The target is an ABM domain-containing protein from bacteria.

Target sequence: MTSRVYVLAQFKPKAGKEAELFNVLKSLEPDSYREEGCIQYMLTRQIDHPSATRNDYPIVFNEIWQDAESWAAHGRRKQIQHFFNSQVKDPAGLVEDAIVTAYSDEGYDYDAPCFDV

Starting nanobody, numbered sequentially along its chain: QLQLVESGGGLVQAGGSLRLSCTASGFAMLMGWFRQGPGKEREFVASIDYSGRSIYYADSVKGRFTISRDNAKNTLYLQMNSLKSEDTAVYYCAAAFFGFELTVEGFDYWGKGTRVTVSS

Computed backbone of the complex, before any changes:
């Protein structure tokens, strides 16, 4: 039983570029869903909510990978590398800052019985 | 496709300092330094992520070596102070797009290396 890797890829757009960046990031979803070991690859947008803290990274990819190797393979795809080179590294790109964090489910058994007690 | 070129290696006396540089041809989330001493396997030295917030050092170099990167120049640095004879090795720049294993297998791109010799 392998540990799944949960990734939050959080993006801060340059001023006035949030909608454009969202659309560019959204375009990454179809082929990423088809990758071996991709469990979830979902782009989301920060909301205003009275119980939620607002932060400077309003666009987040919520990713779940079967294992660390699957996530590493994702980074080797030309489409993904092109996005980072054109939007993050390039001074003319849409991204001001990006924070990528990863979490383990530590081998949680999703098929374990559920008890009423 | 990603190319890494190291520089700054050389001969230095024990207790001295040396600064290594590595220029990358493109983006990489994870960059790091490895080294291979005579008769030894390639071992991890230090790593740094793109944001500069996640920095790791091997125990043998902690407190003596400092890793940094300049994303505007796409350049990785290793400042090596208080050098010892056991630091003698070929030093390799390494990179991975989404690698987070600090082993040789966790890095996808490698430079050709720069030799550091620490003499008594």

Every structure and every effect on binding described here is a computational prediction, not a measurement.

## Round 1: binder position 27

Phe27Gln is predicted to weaken binding to the target sharply. In the starting design, Phe27 rests against the target's Phe84, Asn85 and Lys89 and makes a backbone hydrogen bond to Asn85. With glutamine, the binder has no reliable placement, which suggests that a flexible polar side chain cannot replace the ring's packing. The starting design remains the current lead.

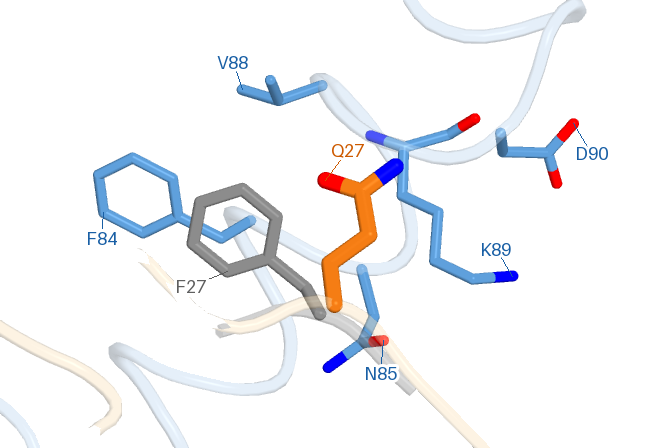
Phe27Gln overlaid on the earlier pose near target Phe84, Asn85, Val88 and Lys89, with the old side chain gray, the new one orange and target residues blue. Here and below, any dashes link polar atoms that lie close in one sampled model; a bond that most other predictions lack is treated as absent in the text.

## Round 2: binder positions 97 and 98

For Phe97His+Phe98Lys, the computed call is much worse. The binder's Phe97 lies against target Gly75, Gln81 and Phe84, while its Phe98 covers target Trp71, His74, Gly75 and Phe84. The variant yields no convincing complex and is dropped. Burying polar or charged groups here is probably costly, though the two effects cannot be separated.

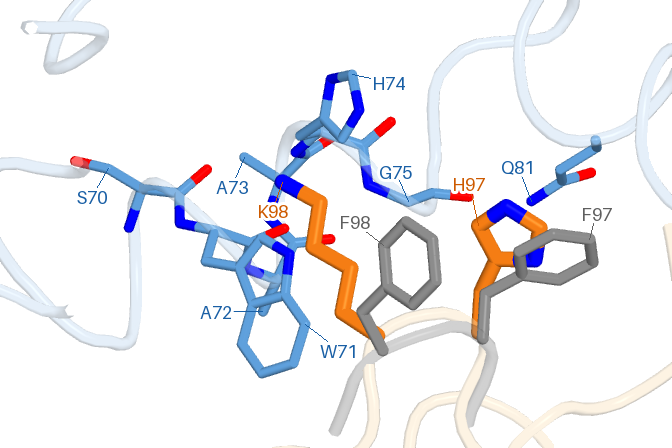
Phe97His+Phe98Lys overlaid on the earlier pose, with target Trp71, His74, Gly75 and Gln81.

## Round 3: binder positions 50 and 97

Tyr50Pro+Phe97Leu likely disfavors complex formation, by a large predicted margin. In the current lead, Tyr50 touches target Val88 and Phe97 meets target Gly75, Gln81 and Phe84; the variant cannot be placed with confidence. Proline could distort the backbone and leucine changes the packing shape, but this round singles out neither. The pair is discarded.

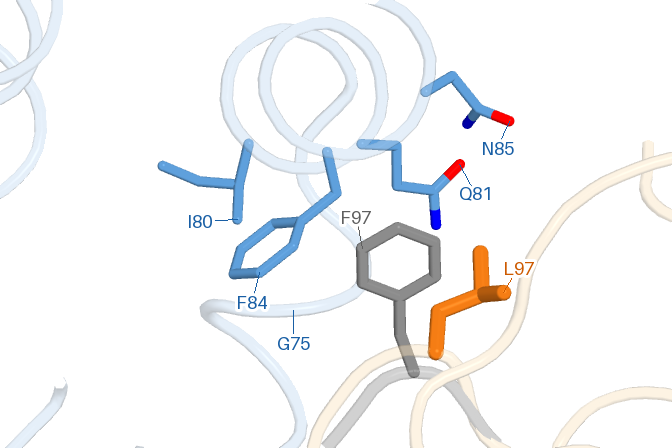
Phe97Leu overlaid on the earlier pose, with target Gly75, Ile80, Gln81 and Phe84.

## Round 4: binder position 108

Asp108Trp greatly weakens predicted binding and is not kept. The binder's Asp108 sits against target Arg76 and forms a salt bridge with it. Tryptophan removes the negative charge and adds considerable bulk, either of which could explain why the modelled binding mode becomes uncertain.

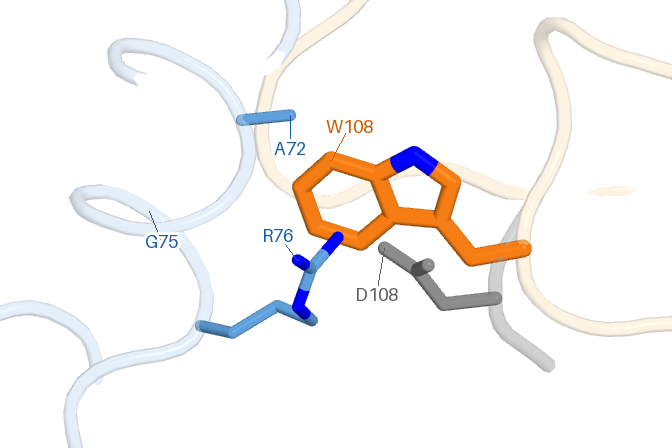
Asp108Trp beside target Ala72, Gly75 and Arg76.

## Round 5: binder position 109

For Tyr109Ser, the computed call is no appreciable difference. The binder's Tyr109 hydrogen-bonds to target Gln81, whereas the shorter serine makes no lasting contact with the target. That bond appears to contribute little, perhaps because water can satisfy the glutamine just as well. The current lead keeps Tyr109.

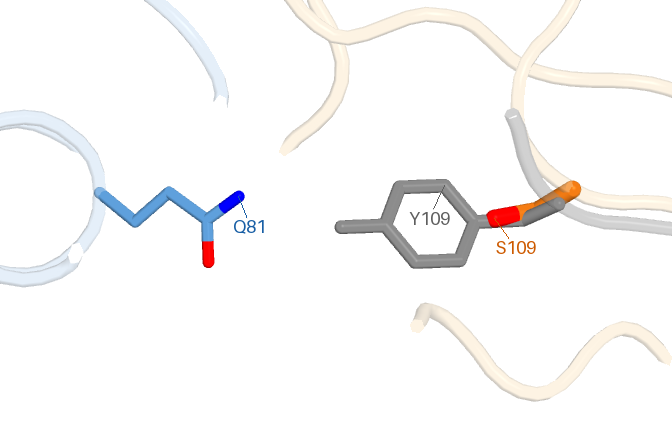
Tyr109Ser beside target Gln81.

## Round 6: binder position 98

Phe98Met likely disfavors formation of the modelled complex. Methionine still reaches target Trp71, Gly75 and Phe84 but loses the contact with His74. A flexible chain, although hydrophobic, seems a poorer match than a flat ring for this aromatic patch. Phe98 stays.

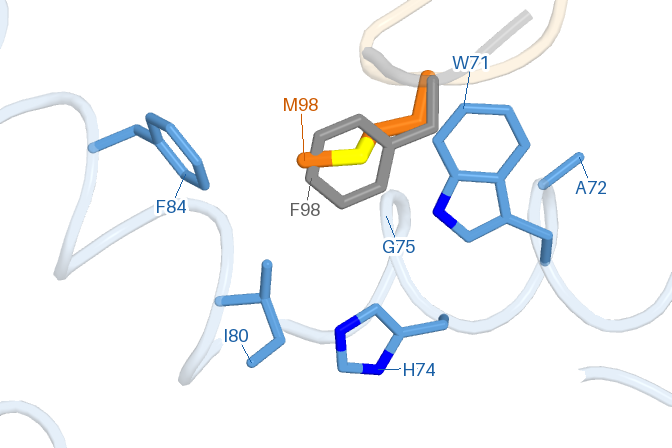
Phe98Met among target Trp71, His74, Gly75 and Phe84.

## Round 7: binder position 97

Phe97Tyr is predicted to weaken binding severely and is set aside. The original ring fits against target Gly75, Gln81 and Phe84, yet adding just a hydroxyl leaves no dependable pose. The site may lack room for the extra atom, or bury it without a hydrogen-bond partner.

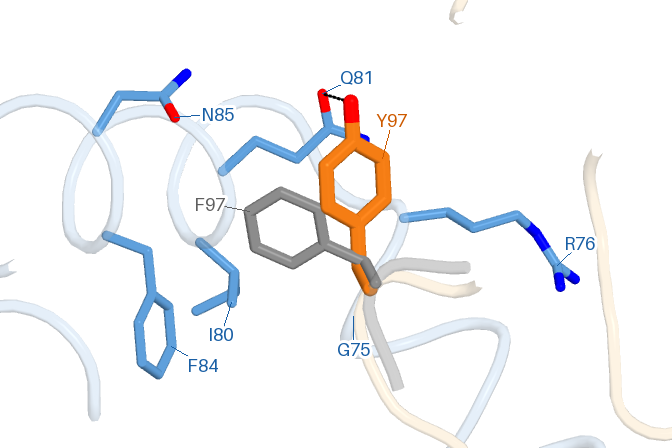
Phe97Tyr among target Gly75, Ile80, Gln81 and Phe84.

## Round 8: binder positions 29 and 100

For Met29Phe+Phe100Tyr, the computed call is better. Where the binder's Met29 touches only target Val100, Phe29 also reaches target Phe84. Tyr100 keeps its predecessor's contact with target Ala68, and the binder's Phe27 gains one with target Val88.

Fuller hydrophobic packing around the target's Phe84 is a plausible reason, but neither substitution can take the credit alone. Both are carried forward, and this variant becomes the current lead.

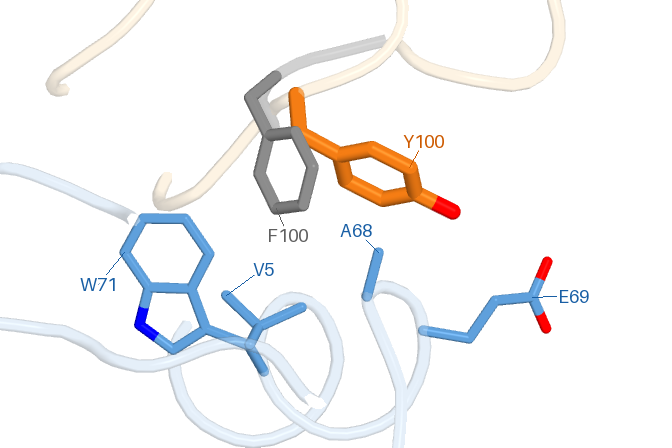
Phe100Tyr with target Val5, Ala68, Glu69 and Trp71.

## Round 9: binder positions 27 and 97

Phe27Lys+Phe97Leu is expected to disfavor complex formation strongly. In the current lead, Phe27 lies against target Phe84, Val88 and Lys89, and Phe97 against target Gly75, Gln81 and Phe84. No trustworthy arrangement emerges for the variant, which is dropped. Lysine would bring a positive charge onto a nonpolar patch beside target Lys89, although this round alone cannot apportion the loss.

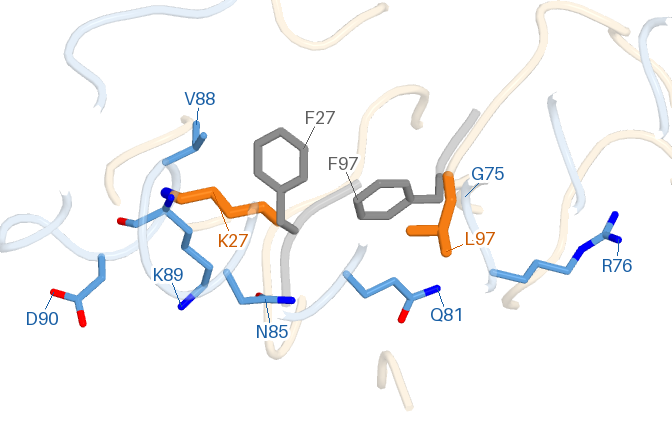
Phe27Lys+Phe97Leu overlaid on the earlier pose, with target Gly75, Gln81, Val88 and Lys89.

## Round 10: binder positions 97 and 100

Phe97Tyr+Tyr100Phe weakens predicted binding by a wide margin. The binder's position becomes uncertain, so neither the packing at 97 nor the contact between 100 and target Ala68 can be followed. Tyr97 is the likelier cause, given its effect alone in round 7, and the value of the hydroxyl at 100 remains open. The current lead stands.

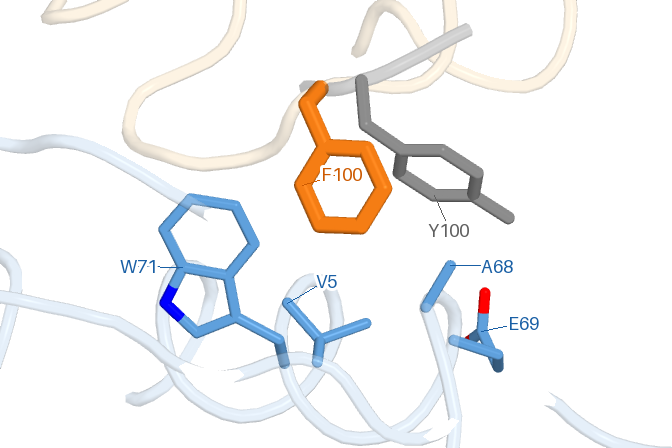
Tyr100Phe with target Val5, Ala68, Glu69 and Trp71.

## Round 11: binder position 100

For Tyr100Glu, the computed call is worse. Glutamate preserves the contact with target Ala68 and also touches target Glu69, bringing like charges close together. Repulsion, perhaps with the loss of the ring's surface, probably outweighs the added contact. Tyr100 is retained.

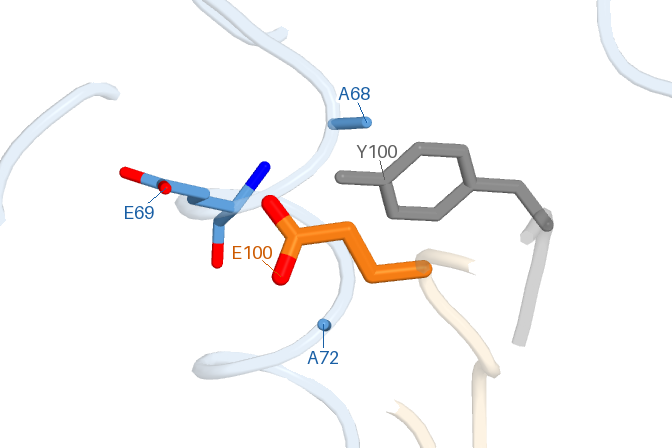
Tyr100Glu beside target Ala68, Glu69 and Ala72.

## Round 12: binder position 97

Phe97Leu likely favors formation of the modelled complex and joins the current lead. Leucine meets the same target residues as phenylalanine, namely Gly75, Gln81 and Phe84, while the binder's Tyr50 loses its packing against target Val88. The smaller side chain may settle more easily into a tight space, which would also fit the result for tyrosine.

The round 9 variant differs from this one only by Phe27Lys, so its loss now traces to the lysine. Suspicion in round 3 shifts to Tyr50Pro, less firmly because binder positions 29 and 100 also differ.

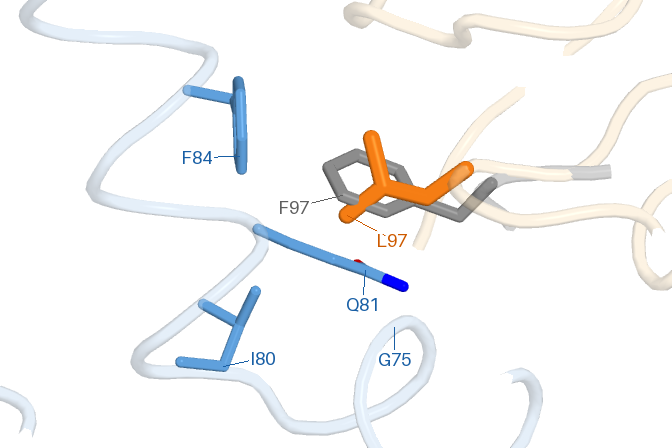
Phe97Leu among target Gly75, Ile80, Gln81 and Phe84.

## Round 13: binder positions 50 and 97

Tyr50Trp+Leu97Phe is predicted to weaken binding greatly. The binder's Tyr50 only grazes target Val88, Asp97 and Ala98, whereas Trp50 rests against Val88. Binder position 97 keeps its partners, but the overall pose shifts. Undoing round 12 probably explains part of the loss, and the bulky tryptophan may add to it by displacing the binder. Neither substitution is kept.

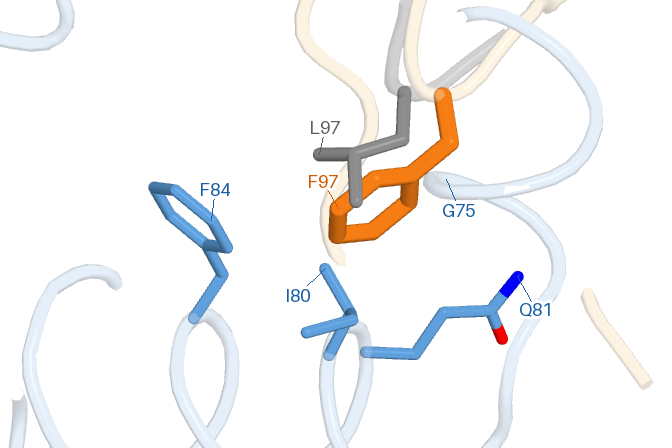
Leu97Phe among target Gly75, Ile80, Gln81 and Phe84.

## Round 14: binder position 49

For Asp49Asn, the computed call is better, and the variant becomes the current lead. Neither side chain makes a persistent contact with the target, so the contacts do not explain the gain. Removing a negative charge might act indirectly, through loop shape or longer-range electrostatics.

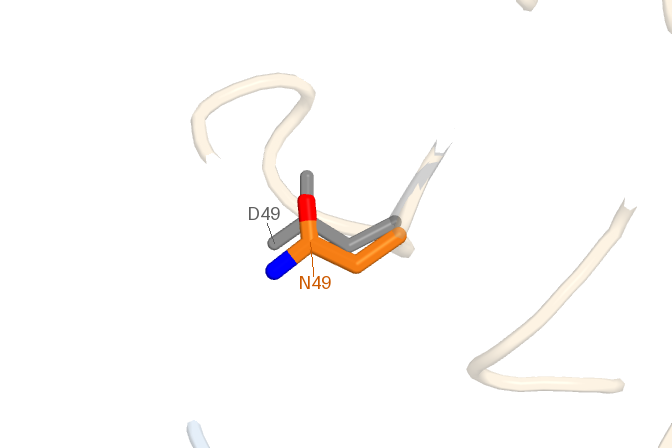
Asp49Asn, with no target residue near enough to be drawn.

## Round 15: binder position 98

Phe98Met likely disfavors complex formation, this time with a large predicted loss. Methionine retains the ring's contacts with target Trp71, His74, Gly75 and Phe84, so no lost partner accounts for it. Together with round 6, this suggests that the ring's shape and rigidity matter more than simply reaching His74. Phe98 stays.

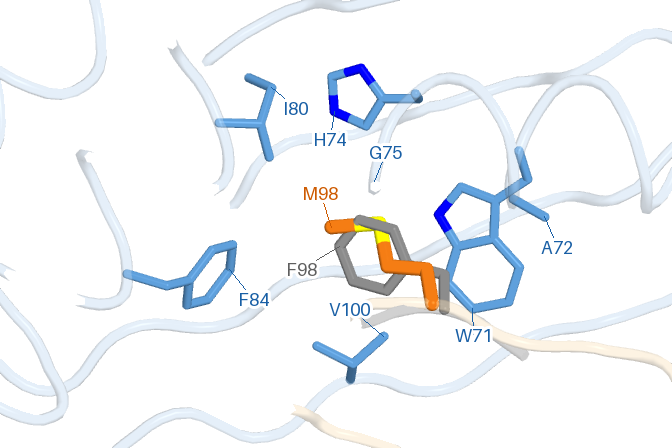
Phe98Met among target Trp71, His74, Gly75, Phe84 and Val100.

## Round 16: binder position 97

Leu97Phe weakens predicted binding. Both side chains touch target Gly75, Gln81 and Phe84, but with the ring restored, the binder's neighboring Phe98 loses contact with target Phe84. The larger residue may crowd its neighbor out of position. The result agrees with round 12, and Leu97 is retained.

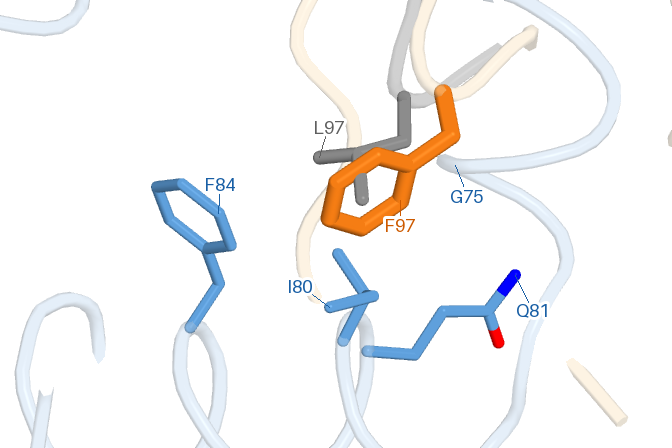
Leu97Phe beside target Gly75, Ile80, Gln81 and Phe84.

## Round 17: binder position 27

For Phe27Tyr, the computed call is much worse. Tyrosine preserves the packing against target Phe84, Val88 and Lys89 and the backbone hydrogen bond to Asn85. The binder's Ser25 even adds a backbone hydrogen bond to target Lys89. These contacts leave the loss unexplained, though partial burial of the hydroxyl is one possibility. The current lead keeps Phe27.

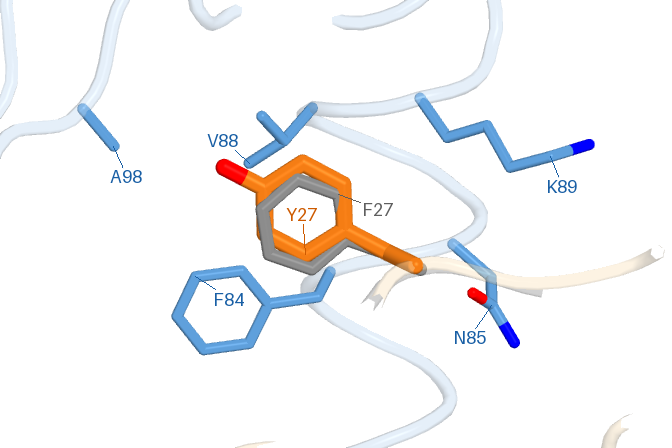
Phe27Tyr among target Phe84, Asn85, Val88 and Lys89.

## The resulting design

The best design overall comes from round 14 and carries Met29Phe+Asp49Asn+Phe97Leu+Phe100Tyr. Its predicted binding is far better than that of the starting nanobody, and its interface is modelled with confidence.

Final sequence: QLQLVESGGGLVQAGGSLRLSCTASGFAFLMGWFRQGPGKEREFVASINYSGRSIYYADSVKGRFTISRDNAKNTLYLQMNSLKSEDTAVYYCAAALFGYELTVEGFDYWGKGTRVTVSS

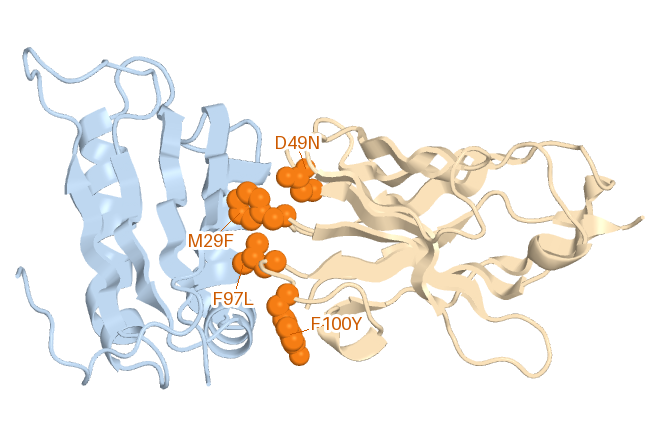
The whole final complex, with the target pale blue, the binder pale orange and the side chains that differ from the start as orange spheres.

## What the target wants from a binder

The predictions favor a closely fitted hydrophobic cluster around the target's Phe84, built from binder positions 27, 29, 97 and 98. They prefer phenylalanine at 27, facing target Val88 and Lys89, and at 98, facing target Trp71 and His74. At 97, against target Gly75 and Gln81, leucine fares best of the residues tried. The binder's Phe29 and Tyr100 are supported as a pair: in the final model, the first touches target Phe84, Ala98 and Val100, and the second target Ala68, Glu69 and Ala72.

Outside that cluster, the predictions favor keeping the binder's Asp108 opposite target Arg76, although tryptophan is the only alternative tested. They also prefer asparagine to aspartate at binder position 49, and are indifferent between tyrosine and serine at 109.

They argue against polar or charged side chains in the cluster, down to a tyrosine hydroxyl at 27 or 97. Methionine at 98 and glutamate at 100, next to target Glu69, are also disfavored. Proline and tryptophan at binder position 50 are suspect, though each appears only in a paired substitution.